The target is a DUF3300 domain-containing protein from Chitinophagaceae.

Target sequence: MKKLMTLLIAATVFTVTANAQVSVSINIGTQPVWGPTGYDHVDYYYLPDADVYYYVPEKVYIYQNGNTWRRSSSLPARYKNIDLYQAHKVVINNVDKPYLNHAQYQKQYASFKGKHDQTPIRDSKEEKYFENRKHPQHSQWVKDHPDQGKGNNGKGNNGKGNNGNGKGNGRH

Starting minibinder sequence: GLTVDQIIEEGKQYLSQEEVFEVENPHMNYEAAGGKDPEARRKLEAARERLVAEYDRRAAAAQ

All structures, and the effect of every sequence change, are inferred by computation rather than measured.

The first variant carries Asn29Tyr, and predicted binding to the target drops. Asn29, on the binder's second helix, lies against target Thr68 and Trp69 and hydrogen-bonds to the backbone of Trp69. With tyrosine, the binder can no longer be placed with confidence. A small amide suits the exposed edge of a strand, and a long aromatic side chain probably cannot reach the same backbone partner.

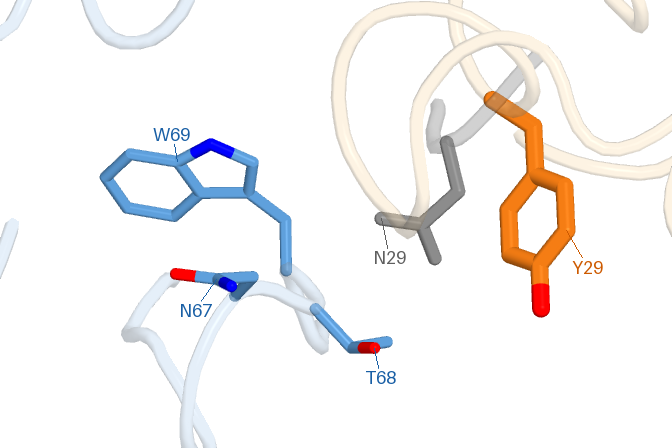
Asn29Tyr overlaid on the earlier pose near target Asn67, Thr68 and Trp69, with the old side chain gray, the new one orange and target residues blue. Throughout, dashed lines are the polar contacts of just the one model drawn; the text goes by what most predictions agree on, which may be fewer bonds.

For Phe21Lys, the predicted direction of binding is downward. Further back along the same helix, the phenylalanine ring rests on target Val60, Arg71 and Ser72, whereas the lysine variant has no reliable pose. The replacement likely gives up a broad nonpolar surface while bringing a positive charge close to Arg71.

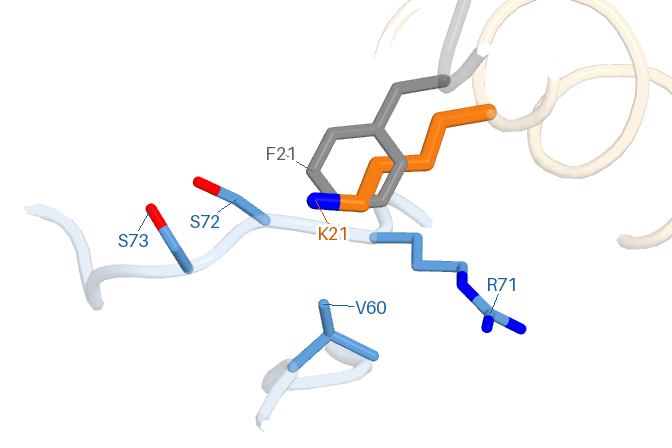
Phe21Lys beside target Val60, Arg71, Ser72 and Ser73.

Carrying Asn25Asp and Ala40Leu, the modelled complex appears more stable than the running best. The pose shifts, but aspartate keeps the contacts of asparagine, lying against target Arg70 and hydrogen-bonding to the backbone of Arg71. Position 40, on the third helix, has no consistent target contact with either side chain. A negative charge plausibly suits these arginines, and leucine may affect the binder's own packing, but the two contributions cannot be separated. Both replacements are carried forward.

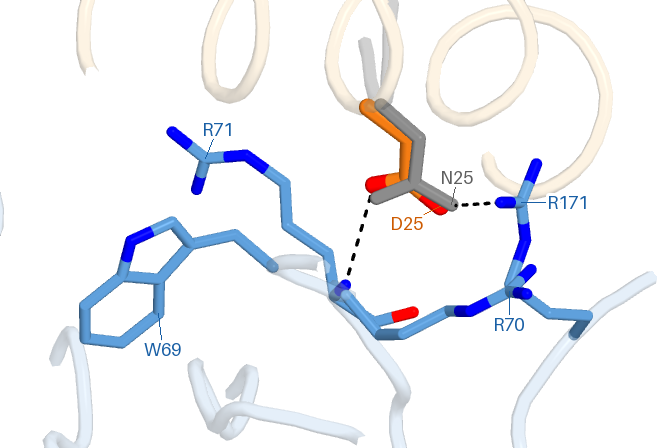
Asn25Asp among target Trp69, Arg70, Arg71 and Arg171.

Together, Asn29His and Glu31Ser are a large loss for predicted binding. Asn29 supplies the hydrogen bond to the target's Trp69 backbone, while binder Glu31 lies against target Lys97 and Leu100 and forms a salt bridge with the lysine. Histidine changes the hydrogen-bonding geometry, and serine removes both reach and charge. Either could explain why no dependable pose emerges.

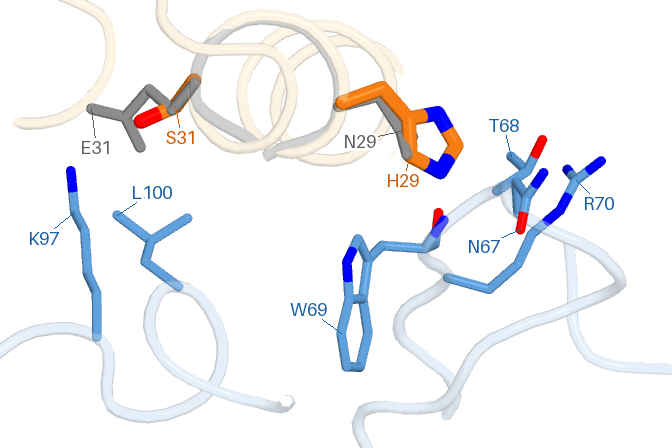
Asn29His and Glu31Ser overlaid on the earlier pose near target Thr68, Trp69, Lys97 and Leu100.

With Met28Tyr, binding falls steeply in the model. In the running best, binder Met28 nestles among target Ile62, Trp69, Arg70, Arg71 and Tyr99. The tyrosine variant's placement is uncertain, which suggests that this hollow accepts a slender, flexible side chain much more readily than a rigid ring.

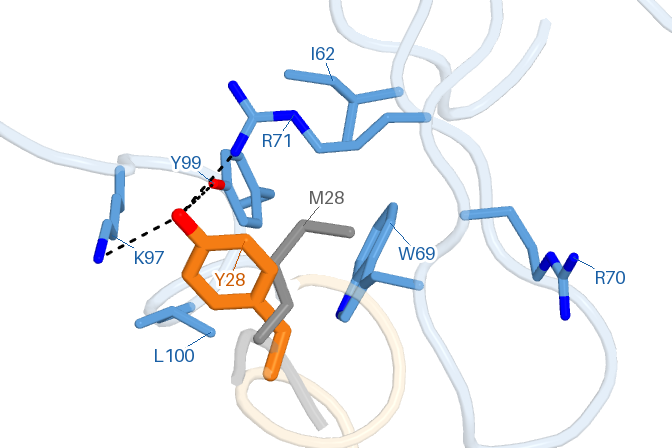
Met28Tyr among target Ile62, Trp69, Arg70, Arg71 and Tyr99.

The predicted trend for Ala32Arg is sharply downward. Binder Ala32 only grazes target Trp69 and Leu100, and with arginine there the complex is not confidently resolved. A light contact need not mean spare room: a long, charged side chain may crowd these hydrophobic neighbours.

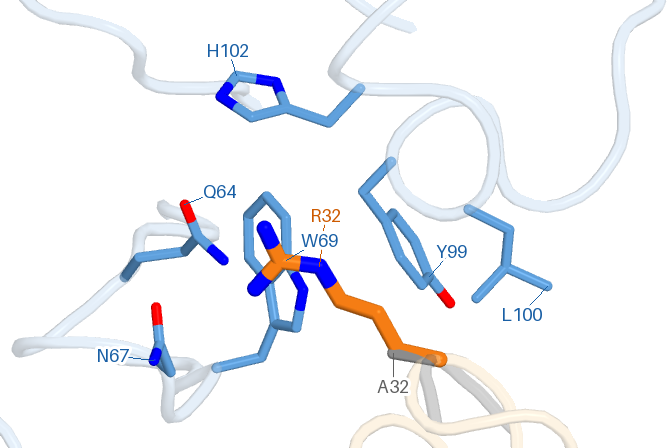
Ala32Arg overlaid on the earlier pose near target Trp69, Tyr99 and Leu100.

Bearing Glu24Phe, the computed complex looks far less stable than the running best. Binder Glu24 lies along target Arg71 and forms a salt bridge with it. An aromatic ring can in principle stack on arginine, but here no trustworthy pose results. The likely cost is the loss of a polar, negatively charged side chain beside a basic part of the target.

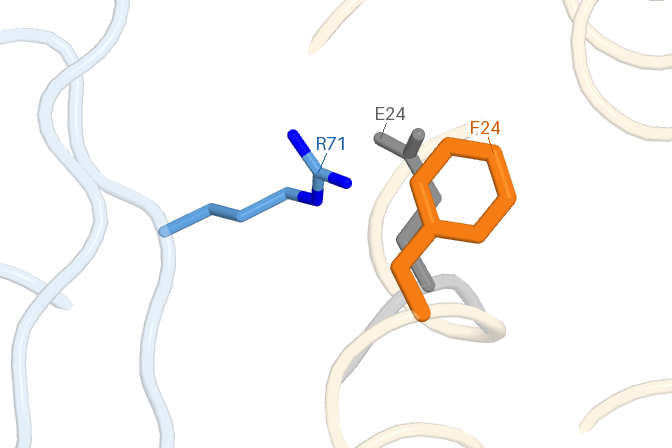
Glu24Phe overlaid on the earlier pose beside target Arg71.

Asn29Leu is predicted to be a large loss for binding, and it leaves the binder's position unsettled. Leucine is close to asparagine in size, but its side chain cannot hydrogen-bond to the target's Trp69 backbone. Read alongside the tyrosine and histidine variants, this suggests that position 29 needs the particular geometry and polarity of a short amide.

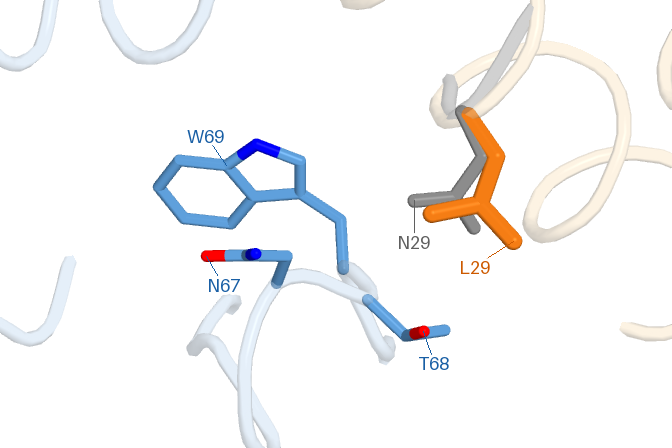
Asn29Leu overlaid on the earlier pose near target Asn67, Thr68 and Trp69.

When Met28Ile is tried, modelled binding drops sharply and no convincing pose remains. Isoleucine preserves hydrophobicity, but it branches next to the backbone and may not extend into the hollow lined by target Ile62, Trp69 and Tyr99. Since tyrosine also fares badly, shape seems to matter here as much as nonpolar character.

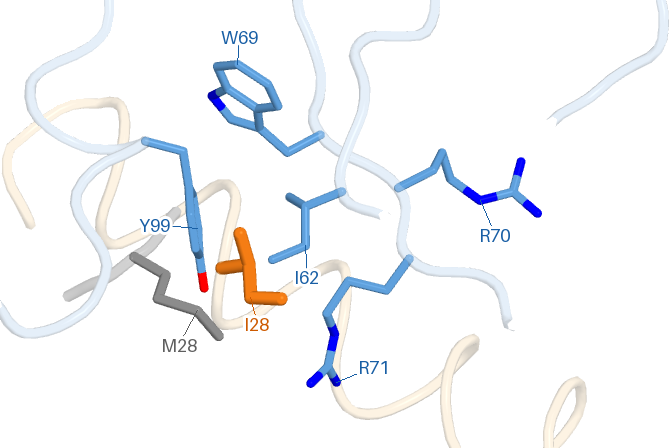
Met28Ile among target Ile62, Trp69, Arg70, Arg71 and Tyr99.

For Glu24Ala combined with Glu31Asp, predicted binding moves downward. The two glutamates pair with target Arg71 and Lys97, respectively. Alanine removes the first charge, while aspartate keeps the second on a shorter side chain that may reach Lys97 and Leu100 less well. The variant's pose is uncertain, and the loss cannot be assigned to either replacement.

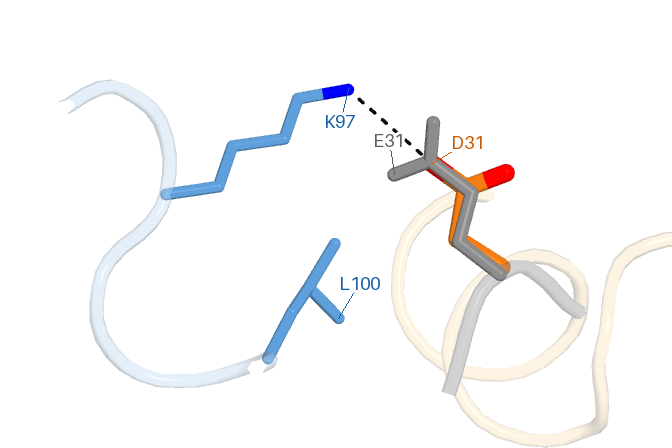
Glu31Asp beside target Lys97 and Leu100.

With Glu18Asp and Glu22Gln, the modelled complex appears less stable than the running best and lacks a reliable pose. Binder Glu18 hydrogen-bonds to target Ser73 in the starting design, but in the running best neither glutamate keeps a regular target contact. The contacts therefore do not explain the result, although reduced negative charge or a less stable second helix might contribute.

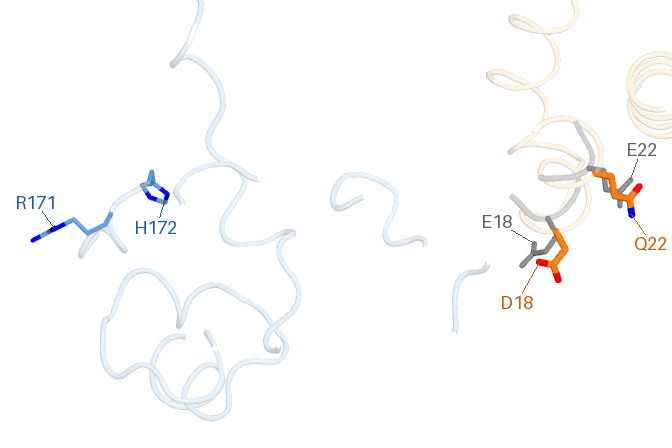
Glu18Asp and Glu22Gln with target Arg171 and His172.

Glu31Leu is a large computed loss for binding. Leucine might seem a good partner for target Leu100, but it cannot keep the glutamate's salt bridge to Lys97, and the binder finds no well-defined placement. Together with the paired variants containing serine or aspartate, this points to a need for both negative charge and sufficient length.

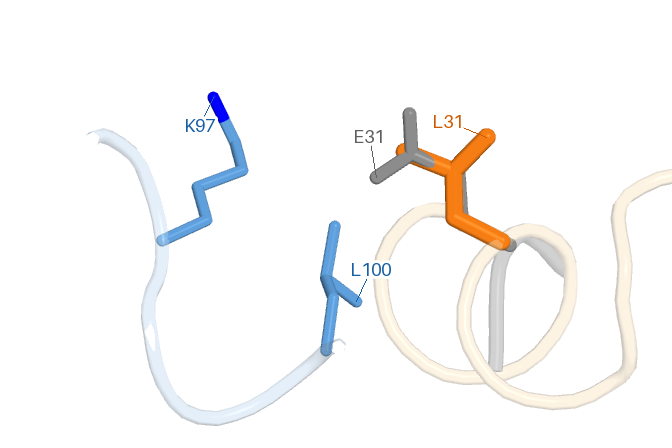
Glu31Leu beside target Lys97 and Leu100.

On introducing Glu24Ala and Asp25Ser, predicted binding falls steeply. These neighbouring binder residues face target Arg70 and Arg71, with Glu24 forming the salt bridge and Asp25 the backbone hydrogen bond. The variant, which cannot be positioned reliably, shortens both side chains and removes both charges. That probably leaves the arginines poorly complemented, though the share of each replacement is unknown.

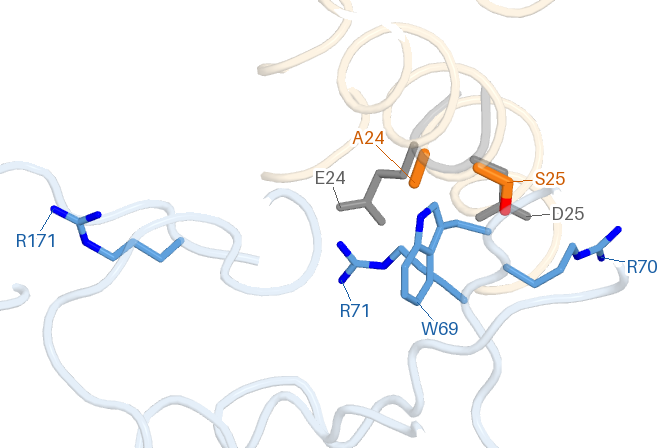
Glu24Ala and Asp25Ser near target Trp69, Arg70 and Arg71.

Lys12Glu sends predicted binding downward. Lys12, on the binder's first helix, forms a salt bridge with target Glu58, and reversing its charge leaves the pose in doubt. An attraction presumably becomes a repulsion, so the apparent preference for acidic residues on the second helix does not extend to this site.

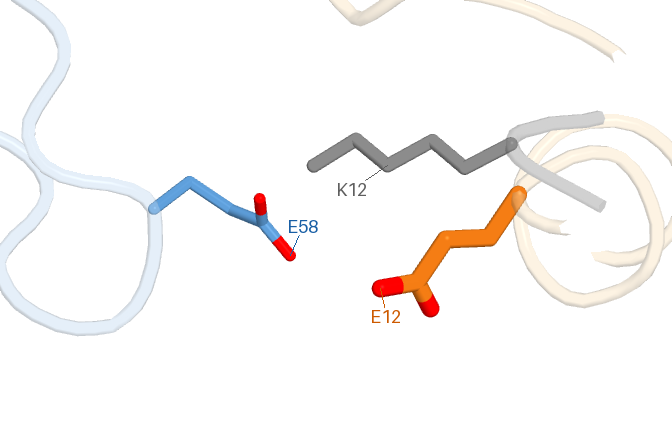
Lys12Glu overlaid on the earlier pose beside target Glu58.

Carrying His27Leu, the computed complex appears more stable than the running best. Both histidine and leucine at this second-helix position merely brush target Lys97, and the pose shifts. The direct contact offers little explanation, but leucine favors helices and might steady the segment that presents binder Met28, Asn29 and Glu31. The replacement is carried forward.

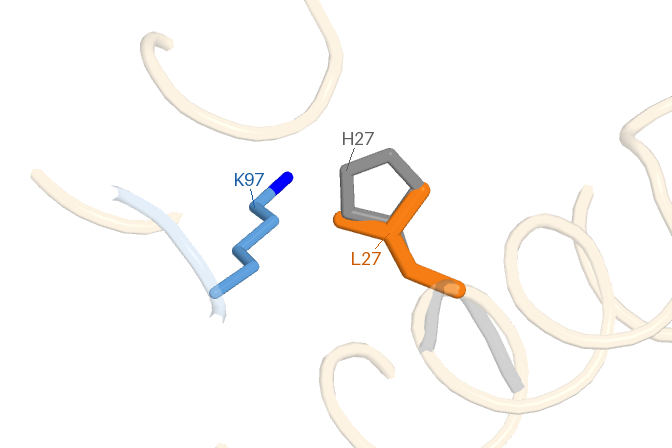
His27Leu near target Lys97, with the old binder overlaid on the new pose.

Tyr14Arg is a predicted gain for binding. Neither side chain at this first-helix position makes a lasting target contact. The pose shifts again, and binder Glu24 loses its salt bridge to target Arg71, which suggests that this pairing is dispensable. The contacts do not account for the gain, which may arise within the binder itself. Arg14 joins the running best.

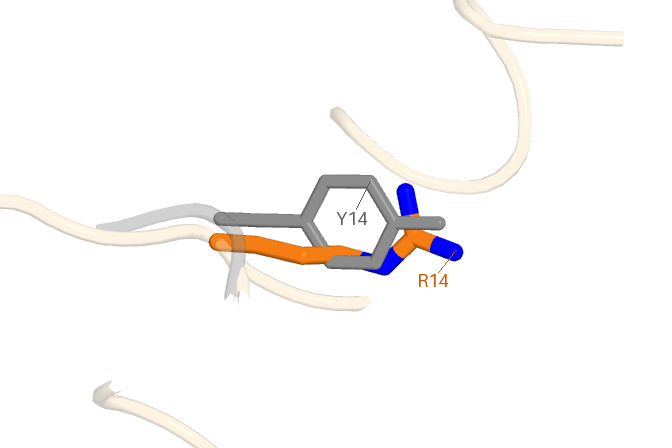
Tyr14Arg, with the old binder overlaid on the new pose and no target residue near enough to draw.

With Gln17Asp and Asp25Asn, binding drops sharply in the model and the pose becomes unreliable. In the running best, binder Gln17 hydrogen-bonds to the backbone of target Glu58; aspartate is shorter and would bring a like charge toward that residue. Asp25Asn restores the starting residue, which can bond to the target's Arg71 backbone but offers Arg70 no charge. Either change, or both, could be responsible.

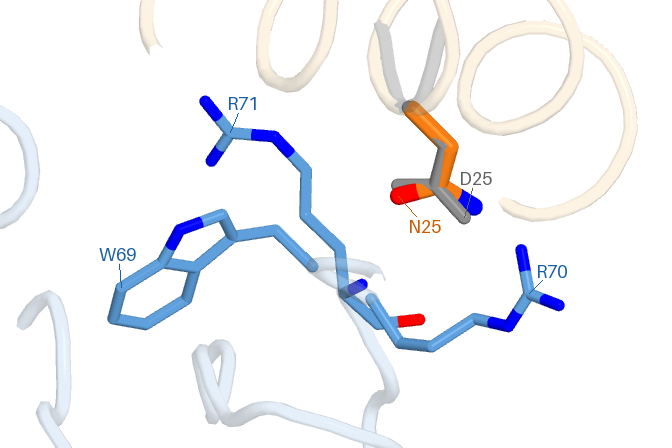
Asp25Asn overlaid on the earlier pose near target Trp69, Arg70 and Arg71.

For Val23Leu, the computed direction is steeply downward. Position 23 lies on the second helix and has no persistent target contact before or after the change. Binder Glu24 even regains its salt bridge to target Arg71, so that bridge is a poor guide to the outcome. The contacts leave the loss unexplained, though the larger side chain may disturb packing within the binder.

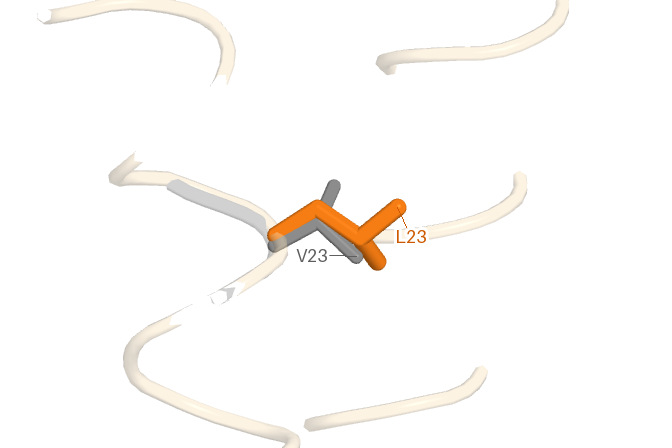
Val23Leu, with the old binder overlaid on the new pose and no target residue near enough to draw.

Bearing Gln13Lys, the modelled complex appears more stable than the running best. Neither glutamine nor lysine engages the target consistently, but binder Glu10, about one turn away on the first helix, now rests against target Leu8. The benefit may therefore be indirect, perhaps through a small adjustment of that helix. The replacement is retained.

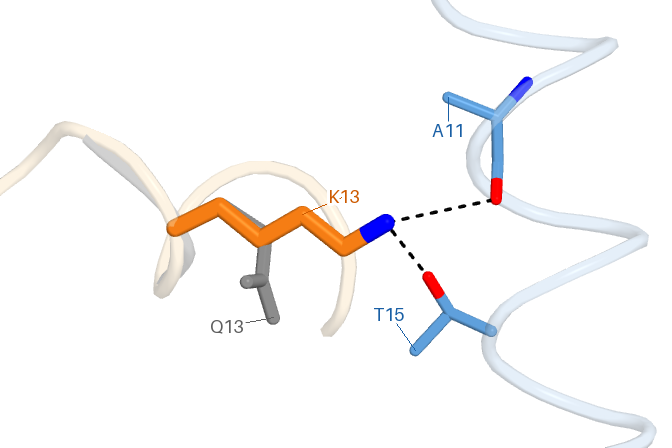
Gln13Lys near target Ala11 and Thr15, with the old binder overlaid on the new pose.

The best design overall thus combines Gln13Lys, Tyr14Arg, Asn25Asp, His27Leu and Ala40Leu. Its predicted binding is far better than that of the starting design, and its interface is modelled with confidence.

Final sequence: GLTVDQIIEEGKKRLSQEEVFEVEDPLMNYEAAGGKDPELRRKLEAARERLVAEYDRRAAAAQ

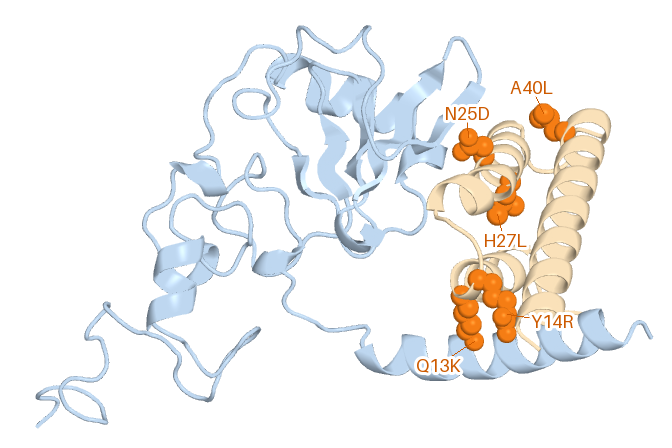
The whole final complex, with the target pale blue, the binder pale orange and side chains that differ from the start as orange spheres.

The predictions favor a binder whose second helix lies along the target strand running from Thr68 to Ser72. Binder position 21 is best served by a broad nonpolar ring over target Val60 and Arg71, and position 28 by an unbranched, flexible methionine among Ile62, Trp69 and Tyr99. Position 29 calls for a short amide that bonds to the target's Trp69 backbone, and position 32 for a small side chain.

The favored charges follow the local target surface. Binder Glu31 reaches target Lys97, and Lys12 pairs with Glu58. Glu24 remains the preferred residue against Arg71 even without a salt bridge. In the final model, binder Asp25 forms a salt bridge with Arg70 while bonding to the Arg71 backbone, and Gln17 bonds to the Glu58 backbone, although neither position is tested alone. At the periphery, binder Asp5 pairs with target Lys97, Leu2 touches Ile9, and Glu10 and Tyr55 meet Leu8. Binder Glu9 and Glu24 also sit near the like-charged target Glu58, a possible remaining weakness.

The predictions argue against bulky side chains at binder positions 29 and 32, a rigid ring or early branch at 28, a positive charge at 21, and removal or reversal of the charges at 12, 24 and 31. They favor keeping these contact residues and seeking gains around them, as at positions 13, 14 and 27. Even there caution is needed, since exchanging valine for leucine at position 23, with no steady target contact, is enough to lower predicted binding sharply.